User: The target is an SCP2 sterol-binding domain-containing protein from Gammaproteobacteria.

Target sequence: MSADEIIEQLKSKFNPEAAQGKDLTFQFMIEGYQNYSLKVKDGTCVIVEGVVNDADVTLSMDKQDFKAMLNKELNAMMALMTGKLRIDGNPLLAMQLSQLFSI

Starting nanobody, numbered sequentially along the chain: EVQLLESGGGLVQPGGSLRLSCAASGRTFSIGMIGWFRQAPGKGREFVATIVWLRGTTYYGDSVKGRFTISRDNSKNTAYLQMNSLRAEDTAVYYCAAASADSDYDFFFLEYKYWGQGTQVTVSS

Reply: All structures and binding outcomes here are computed, and none has been checked by experiment.

User: The first trial changes the binder's phenylalanine 108 to methionine. This CDR3 ring sits among the target's Phe28, Leu59, Met69, Ala76, Leu85 and Leu97. What happens?

Reply: The variant ranks worse than the starting design, which remains the reference. It has no reliable pose, so its contacts are unknown. Methionine is hydrophobic too, but probably fills this pocket less well than a rigid ring.

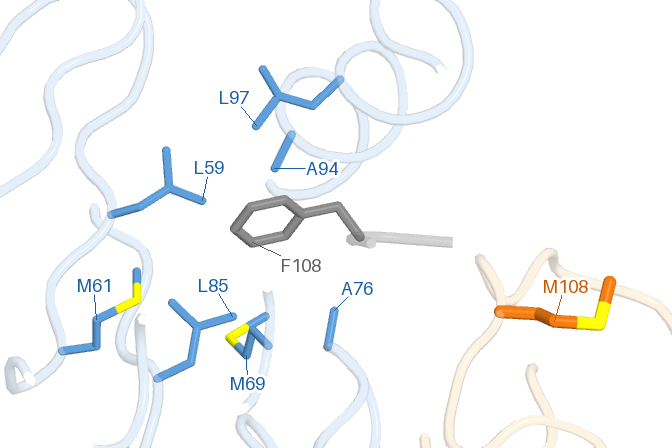
Phenylalanine 108 to methionine, overlaid on the reference pose near target Leu59, Met69 and Leu97, with the old side chain gray, the new one orange and target residues blue. The close-ups each come from a single predicted structure, whose polar contacts are dashed; the description keeps to bonds found in a majority of the models.

User: What about serine 103 to proline in CDR3? The serine's backbone hydrogen-bonds to the target's Asn75.

Reply: It ranks about the same, and the reference stays. The pose is uncertain, so whether the loop still reaches that asparagine is unclear.

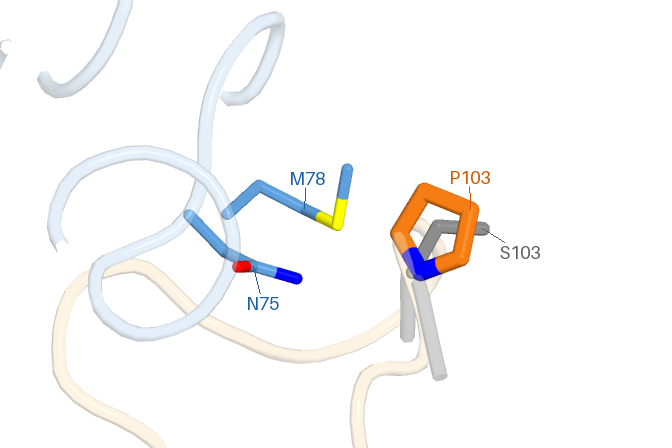
Serine 103 to proline, beside target Asn75 and Met78.

User: Back in the pocket lined by the target's Phe28 and Leu97, how does phenylalanine 108 to tyrosine fare?

Reply: It is predicted to bind more weakly and is dropped. No dependable pose emerges, but the added hydroxyl may crowd the pocket or be buried without a hydrogen-bond partner.

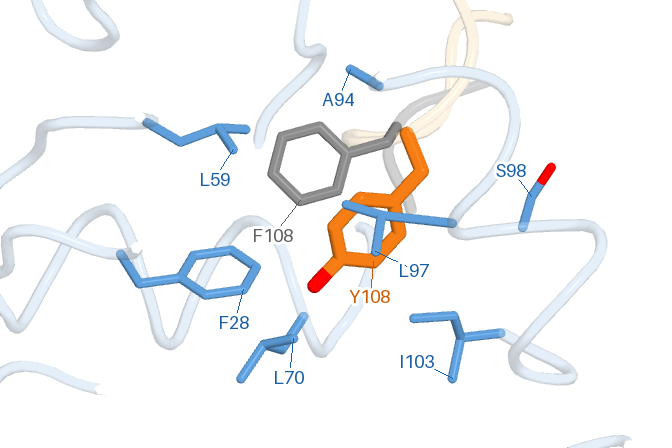
Phenylalanine 108 to tyrosine, among target Phe28, Leu59 and Leu97.

User: In CDR2, the binder's Arg55 lies against the target's Met81, Thr82 and Gly83. What does arginine 55 to serine do?

Reply: It ranks worse, so arginine stays. The variant cannot be placed with confidence, though serine is plausibly too short to cover the same stretch of the target.

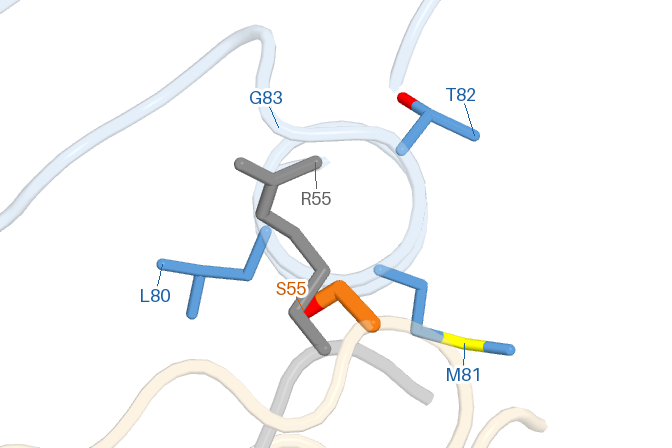
Arginine 55 to serine, near target Met81, Thr82 and Gly83.

User: And phenylalanine 108 to arginine, where the ring meets the target's Leu59, Leu85 and their hydrophobic neighbors?

Reply: Weaker binding is predicted, and the reference is unchanged. The pose is unreliable. Burying a charge among nonpolar side chains means giving up favorable interactions with water, a likely cost here.

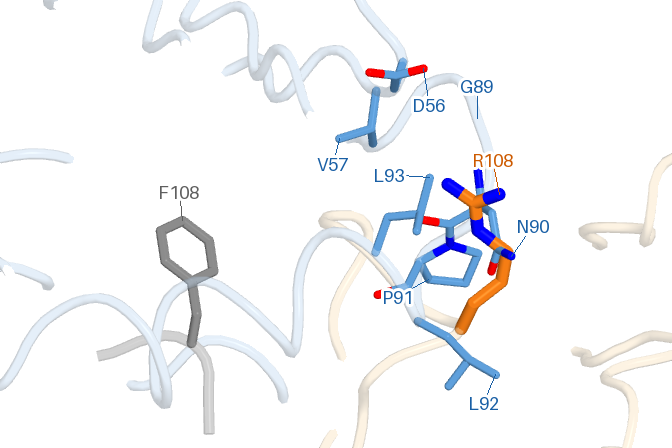
Phenylalanine 108 to arginine, overlaid on the reference pose, with target Asn90, Pro91 and Leu92.

User: The binder's Asp106, in CDR3, only grazes the target's Lys72 and Ile103. What follows from aspartate 106 to glycine?

Reply: The ranking is essentially unchanged, and the mutation is not kept. Glycine makes no lasting contact with the target, which suggests that the aspartate adds little despite the nearby lysine.

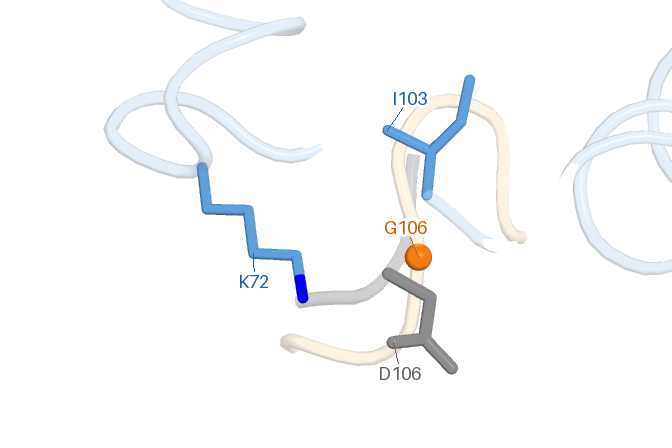
Aspartate 106 to glycine, near target Lys72 and Ile103.

User: Next is glycine 32 to valine in CDR1. The glycine just brushes the target's Met77 and Met81.

Reply: This ranks worse and is set aside. With no trustworthy pose, I can only infer that a branched side chain lacks room or disturbs a backbone shape that glycine allows.

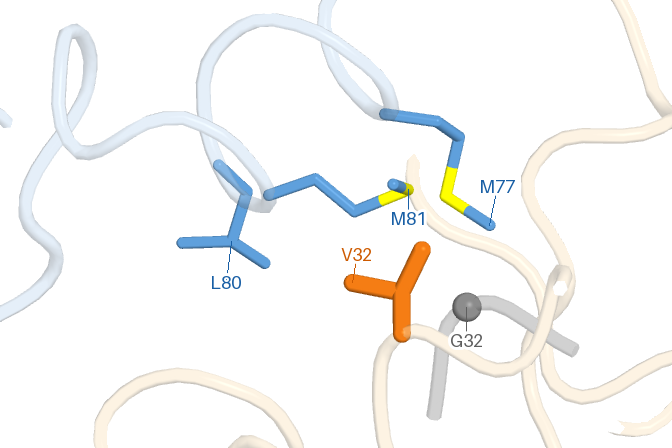
Glycine 32 to valine, near target Met77, Leu80 and Met81.

User: What about glycine 32 to threonine, beside those same target methionines?

Reply: It too is predicted to bind more weakly, with an uncertain pose, so glycine stays. Threonine resembles valine in shape but is polar, so their shared result points to bulk or backbone geometry more than polarity.

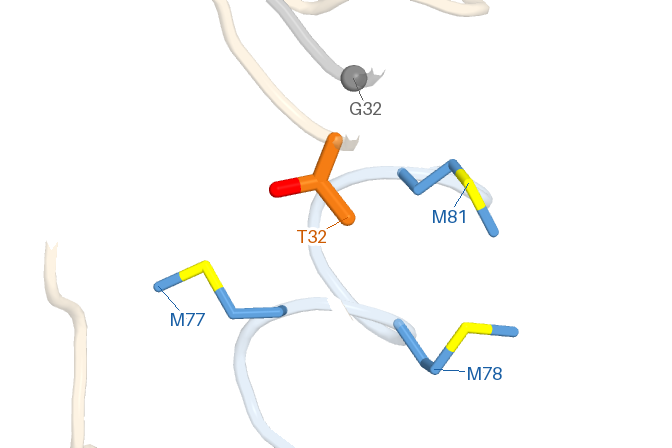
Glycine 32 to threonine, near target Met77, Met78 and Met81.

User: The binder's Asp102, in CDR3, has no consistent contact with the target. How does aspartate 102 to tryptophan do?

Reply: It ranks worse and is discarded. There is no convincing pose, and the contacts do not explain the result. An effect on the loop's own shape is possible.

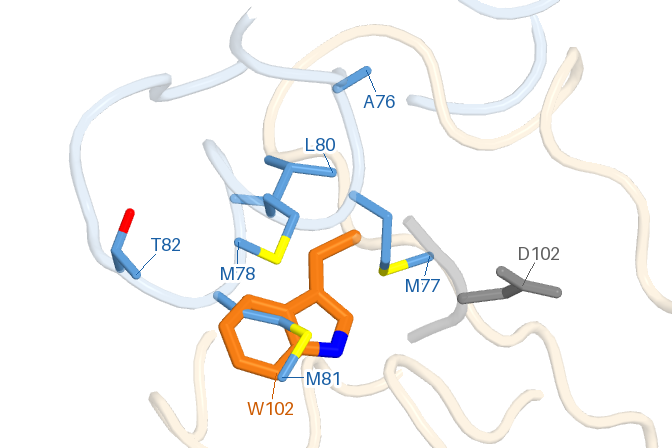
Aspartate 102 to tryptophan, overlaid on the reference pose near target Met77, Met78 and Met81.

User: Now phenylalanine 107 to tryptophan. This CDR3 ring rests against the target's Phe66, Met69, Leu70 and Ile103.

Reply: The variant is predicted to bind more tightly and becomes the reference. Trp107 keeps the target's Met69, Leu70 and Ile103, leaves Phe66, and reaches Leu10, Phe28, Leu97, Ser98 and Phe101. Its backbone also hydrogen-bonds to that of the target's Ala76.

Nearby, the binder's Phe108 trades the target's Phe28 for Ala94, and the binder's Ser103 loses its bond to the target's Asn75. The larger ring probably fills a roomy hydrophobic cavity more completely, outweighing those losses.

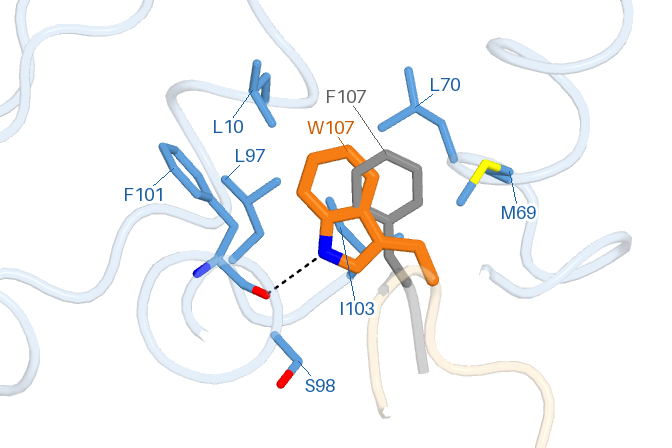
Phenylalanine 107 to tryptophan, among target Leu10, Met69, Leu70, Leu97 and Ile103.

User: With Trp107 in the binder, what does alanine 101 to arginine do? This CDR3 alanine touches the target's Met81.

Reply: It ranks far worse, so alanine is retained. The pose is unresolved, but a long, charged side chain probably fits badly where a methyl group meets methionine.

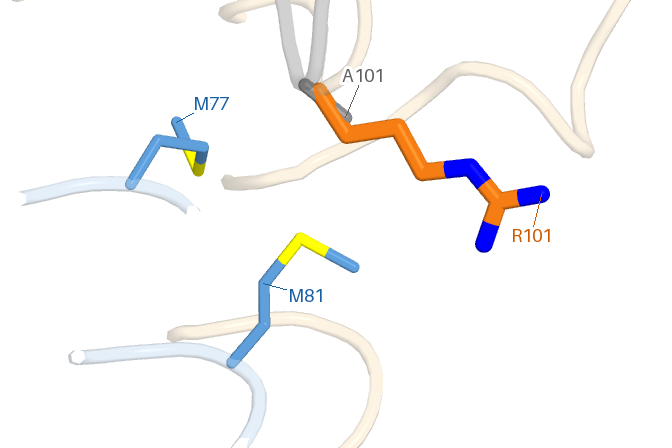
Alanine 101 to arginine, beside target Met77 and Met81.

User: The binder's Leu110, also in CDR3, contacts the target's Met77 and Met95. What about leucine 110 to methionine?

Reply: This ranks better and is carried forward as the reference. Met110 holds both target methionines and adds Ala76 and Leu80, probably because its longer, unbranched chain can bend further between them.

Other contacts shift too. The binder's Ser103 regains its bond to the target's Asn75, and the binder's Trp107 switches its backbone bond from target Ala76 to Ser98. The binder's Phe108 returns from target Ala94 to Phe28, while the binder's Tyr112 loses touch with target Leu92.

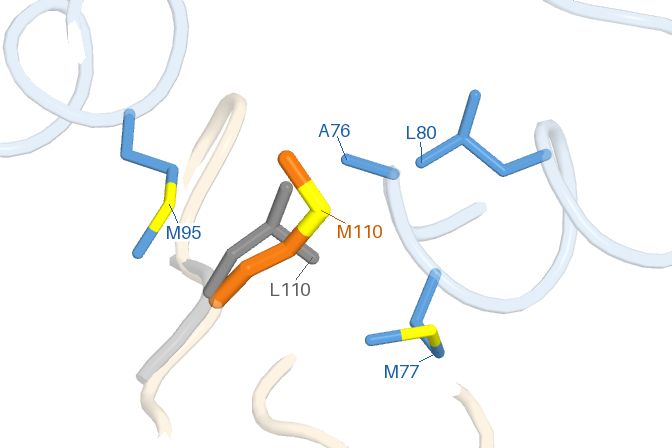
Leucine 110 to methionine, among target Ala76, Met77, Leu80 and Met95.

User: How does phenylalanine 108 to arginine fare in this reference? The ring again contacts the target's Phe28, Leu59, Met69, Ala76, Leu85 and Leu97.

Reply: It is predicted to bind far more weakly, with no credible pose, and phenylalanine stays. The neighboring mutations apparently do nothing to make this pocket accept a charge.

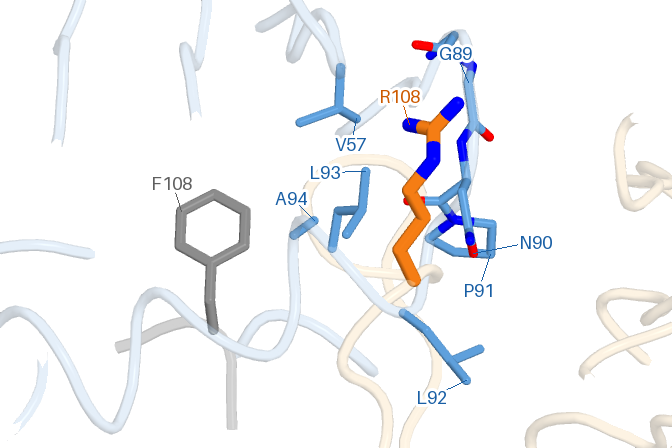
Phenylalanine 108 to arginine, overlaid on the reference pose, with target Pro91, Leu92 and Ala94.

User: Near the start of CDR3, the binder's Ala99 makes only glancing contact with the target's Met77. What comes of alanine 99 to isoleucine?

Reply: The design ranks far better and takes over as the reference. Ile99 sits firmly against the target's Met77, although the binder's Trp107 loses its backbone bond to target Ser98. Isoleucine may fill a hydrophobic gap and steady the loop's base, but the contacts alone do not account for so large a gain.

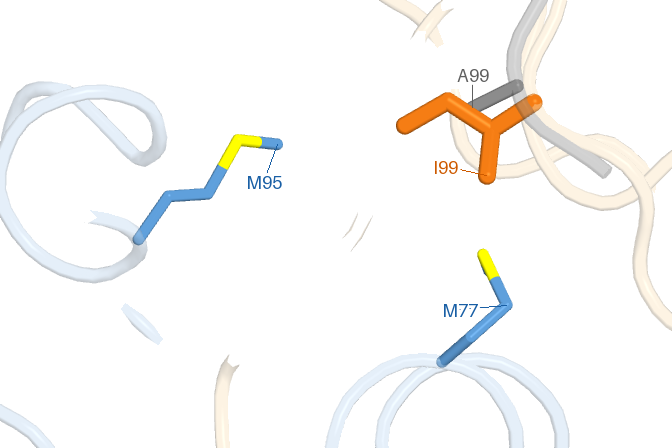
Alanine 99 to isoleucine, near target Met77 and Met95.

User: And threonine 50 to tryptophan in CDR2, where the threonine lightly touches the target's Pro91?

Reply: Much weaker binding is predicted, so the reference stands. The pose is in doubt, but tryptophan may simply be too large. A light contact need not mean there is spare room.

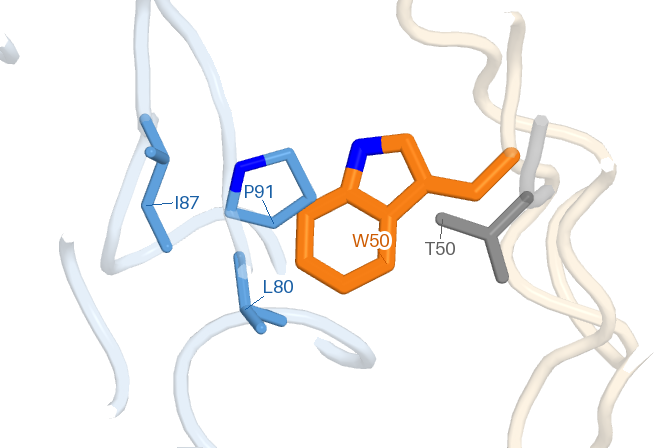
Threonine 50 to tryptophan, near target Leu80, Ile87 and Pro91.

User: The binder's Tyr59, in CDR2, leans on the target's Ile87 and Pro91. What happens with tyrosine 59 to glutamine?

Reply: It ranks far worse and is not adopted. No pose is reliable. Glutamine can still form hydrogen bonds, so the likely loss is the aromatic face, which suits proline and isoleucine.

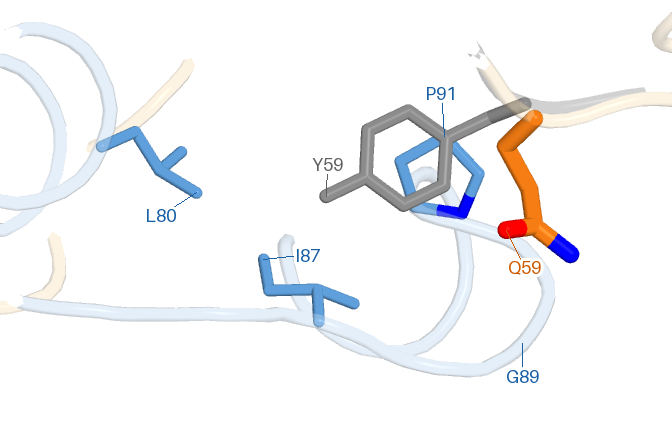
Tyrosine 59 to glutamine, near target Ile87, Gly89 and Pro91.

User: What about leucine 54 to alanine? This CDR2 leucine lies on the target's Met81.

Reply: Predicted binding is about the same, so the reference keeps leucine. Ala54 still touches the target's Met81, suggesting that the rest of the leucine side chain contributes little.

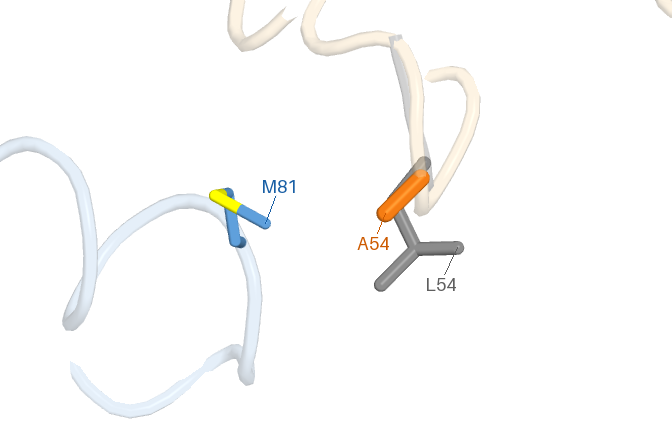
Leucine 54 to alanine, beside target Met81.

User: Consider tryptophan 107 to glutamate. The binder's Trp107 now contacts the target's Leu10, Met69, Leu70, Leu97, Ser98 and Ile103, and hydrogen-bonds to the backbone at Ala76 and Leu97.

Reply: The variant is predicted to bind far more weakly, and tryptophan remains. Its placement is uncertain, but glutamate would presumably leave much of the cavity empty while bringing a charge into nonpolar surroundings.

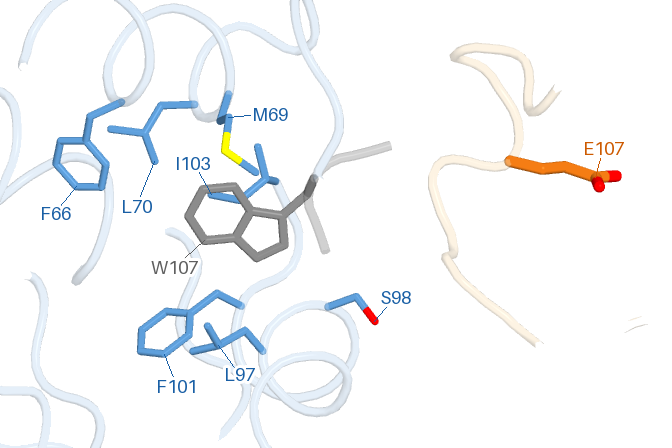
Tryptophan 107 to glutamate, overlaid on the reference pose among target Met69, Leu70, Leu97 and Ile103.

User: And methionine 110 to valine, where the methionine nestles among the target's Ala76, Met77, Leu80 and Met95?

Reply: That ranks far worse, leaving the reference as it is. The pose is unsettled, but the series suggests that reach matters: short valine does poorly, leucine serves, and methionine does best.

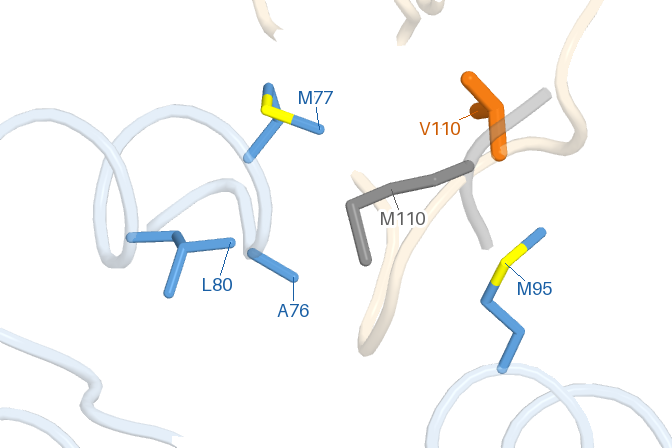
Methionine 110 to valine, among target Ala76, Met77, Leu80 and Met95.

User: Which design is best overall?

Reply: The one combining phenylalanine 107 to tryptophan, leucine 110 to methionine and alanine 99 to isoleucine. It ranks far better than the start, and its interface is predicted with confidence.

Final sequence: EVQLLESGGGLVQPGGSLRLSCAASGRTFSIGMIGWFRQAPGKGREFVATIVWLRGTTYYGDSVKGRFTISRDNSKNTAYLQMNSLRAEDTAVYYCAAISADSDYDWFFMEYKYWGQGTQVTVSS

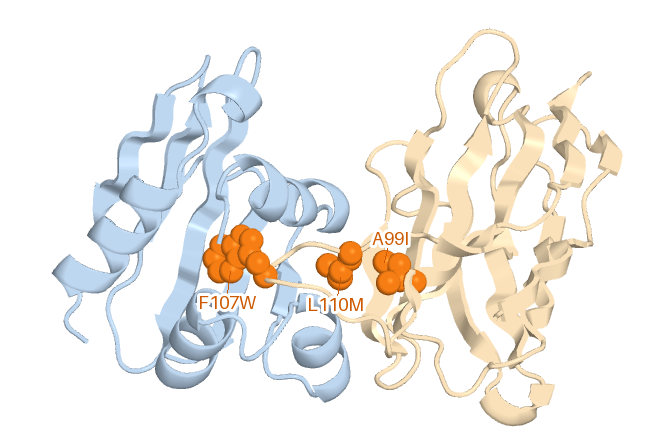
The whole final complex, with the target pale blue, the binder pale orange and the side chains that differ from the start as orange spheres.

User: What does this target want from a binder?

Reply: The predictions favor well-fitted hydrophobic side chains, especially in CDR3. On the binder, that means tryptophan at 107 for the cavity around target Met69, Leu70 and Leu97, and phenylalanine at 108 for the pocket by target Phe28, Leu59 and Leu85. A long, flexible methionine at 110 and an isoleucine at 99 both meet the target's Met77.

In CDR2, the predictions favor keeping aromatic Tyr59 against target Ile87 and Pro91, and long Arg55 along target Met81 to Gly83. The binder's framework Phe37 and Phe47 cover target Leu92, though no trial tests them. Binder positions 54, 103 and 106 appear more tolerant, each judged from a single substitution.

The changes to avoid in the binder are charge at 107 or 108, methionine or tyrosine at 108, a short side chain at 110, and added bulk at 32, 50, 101 or 102. Those variants lack reliable poses, so the reasons remain inferences, but the predictions favor extra size only where the target seems to have room for it.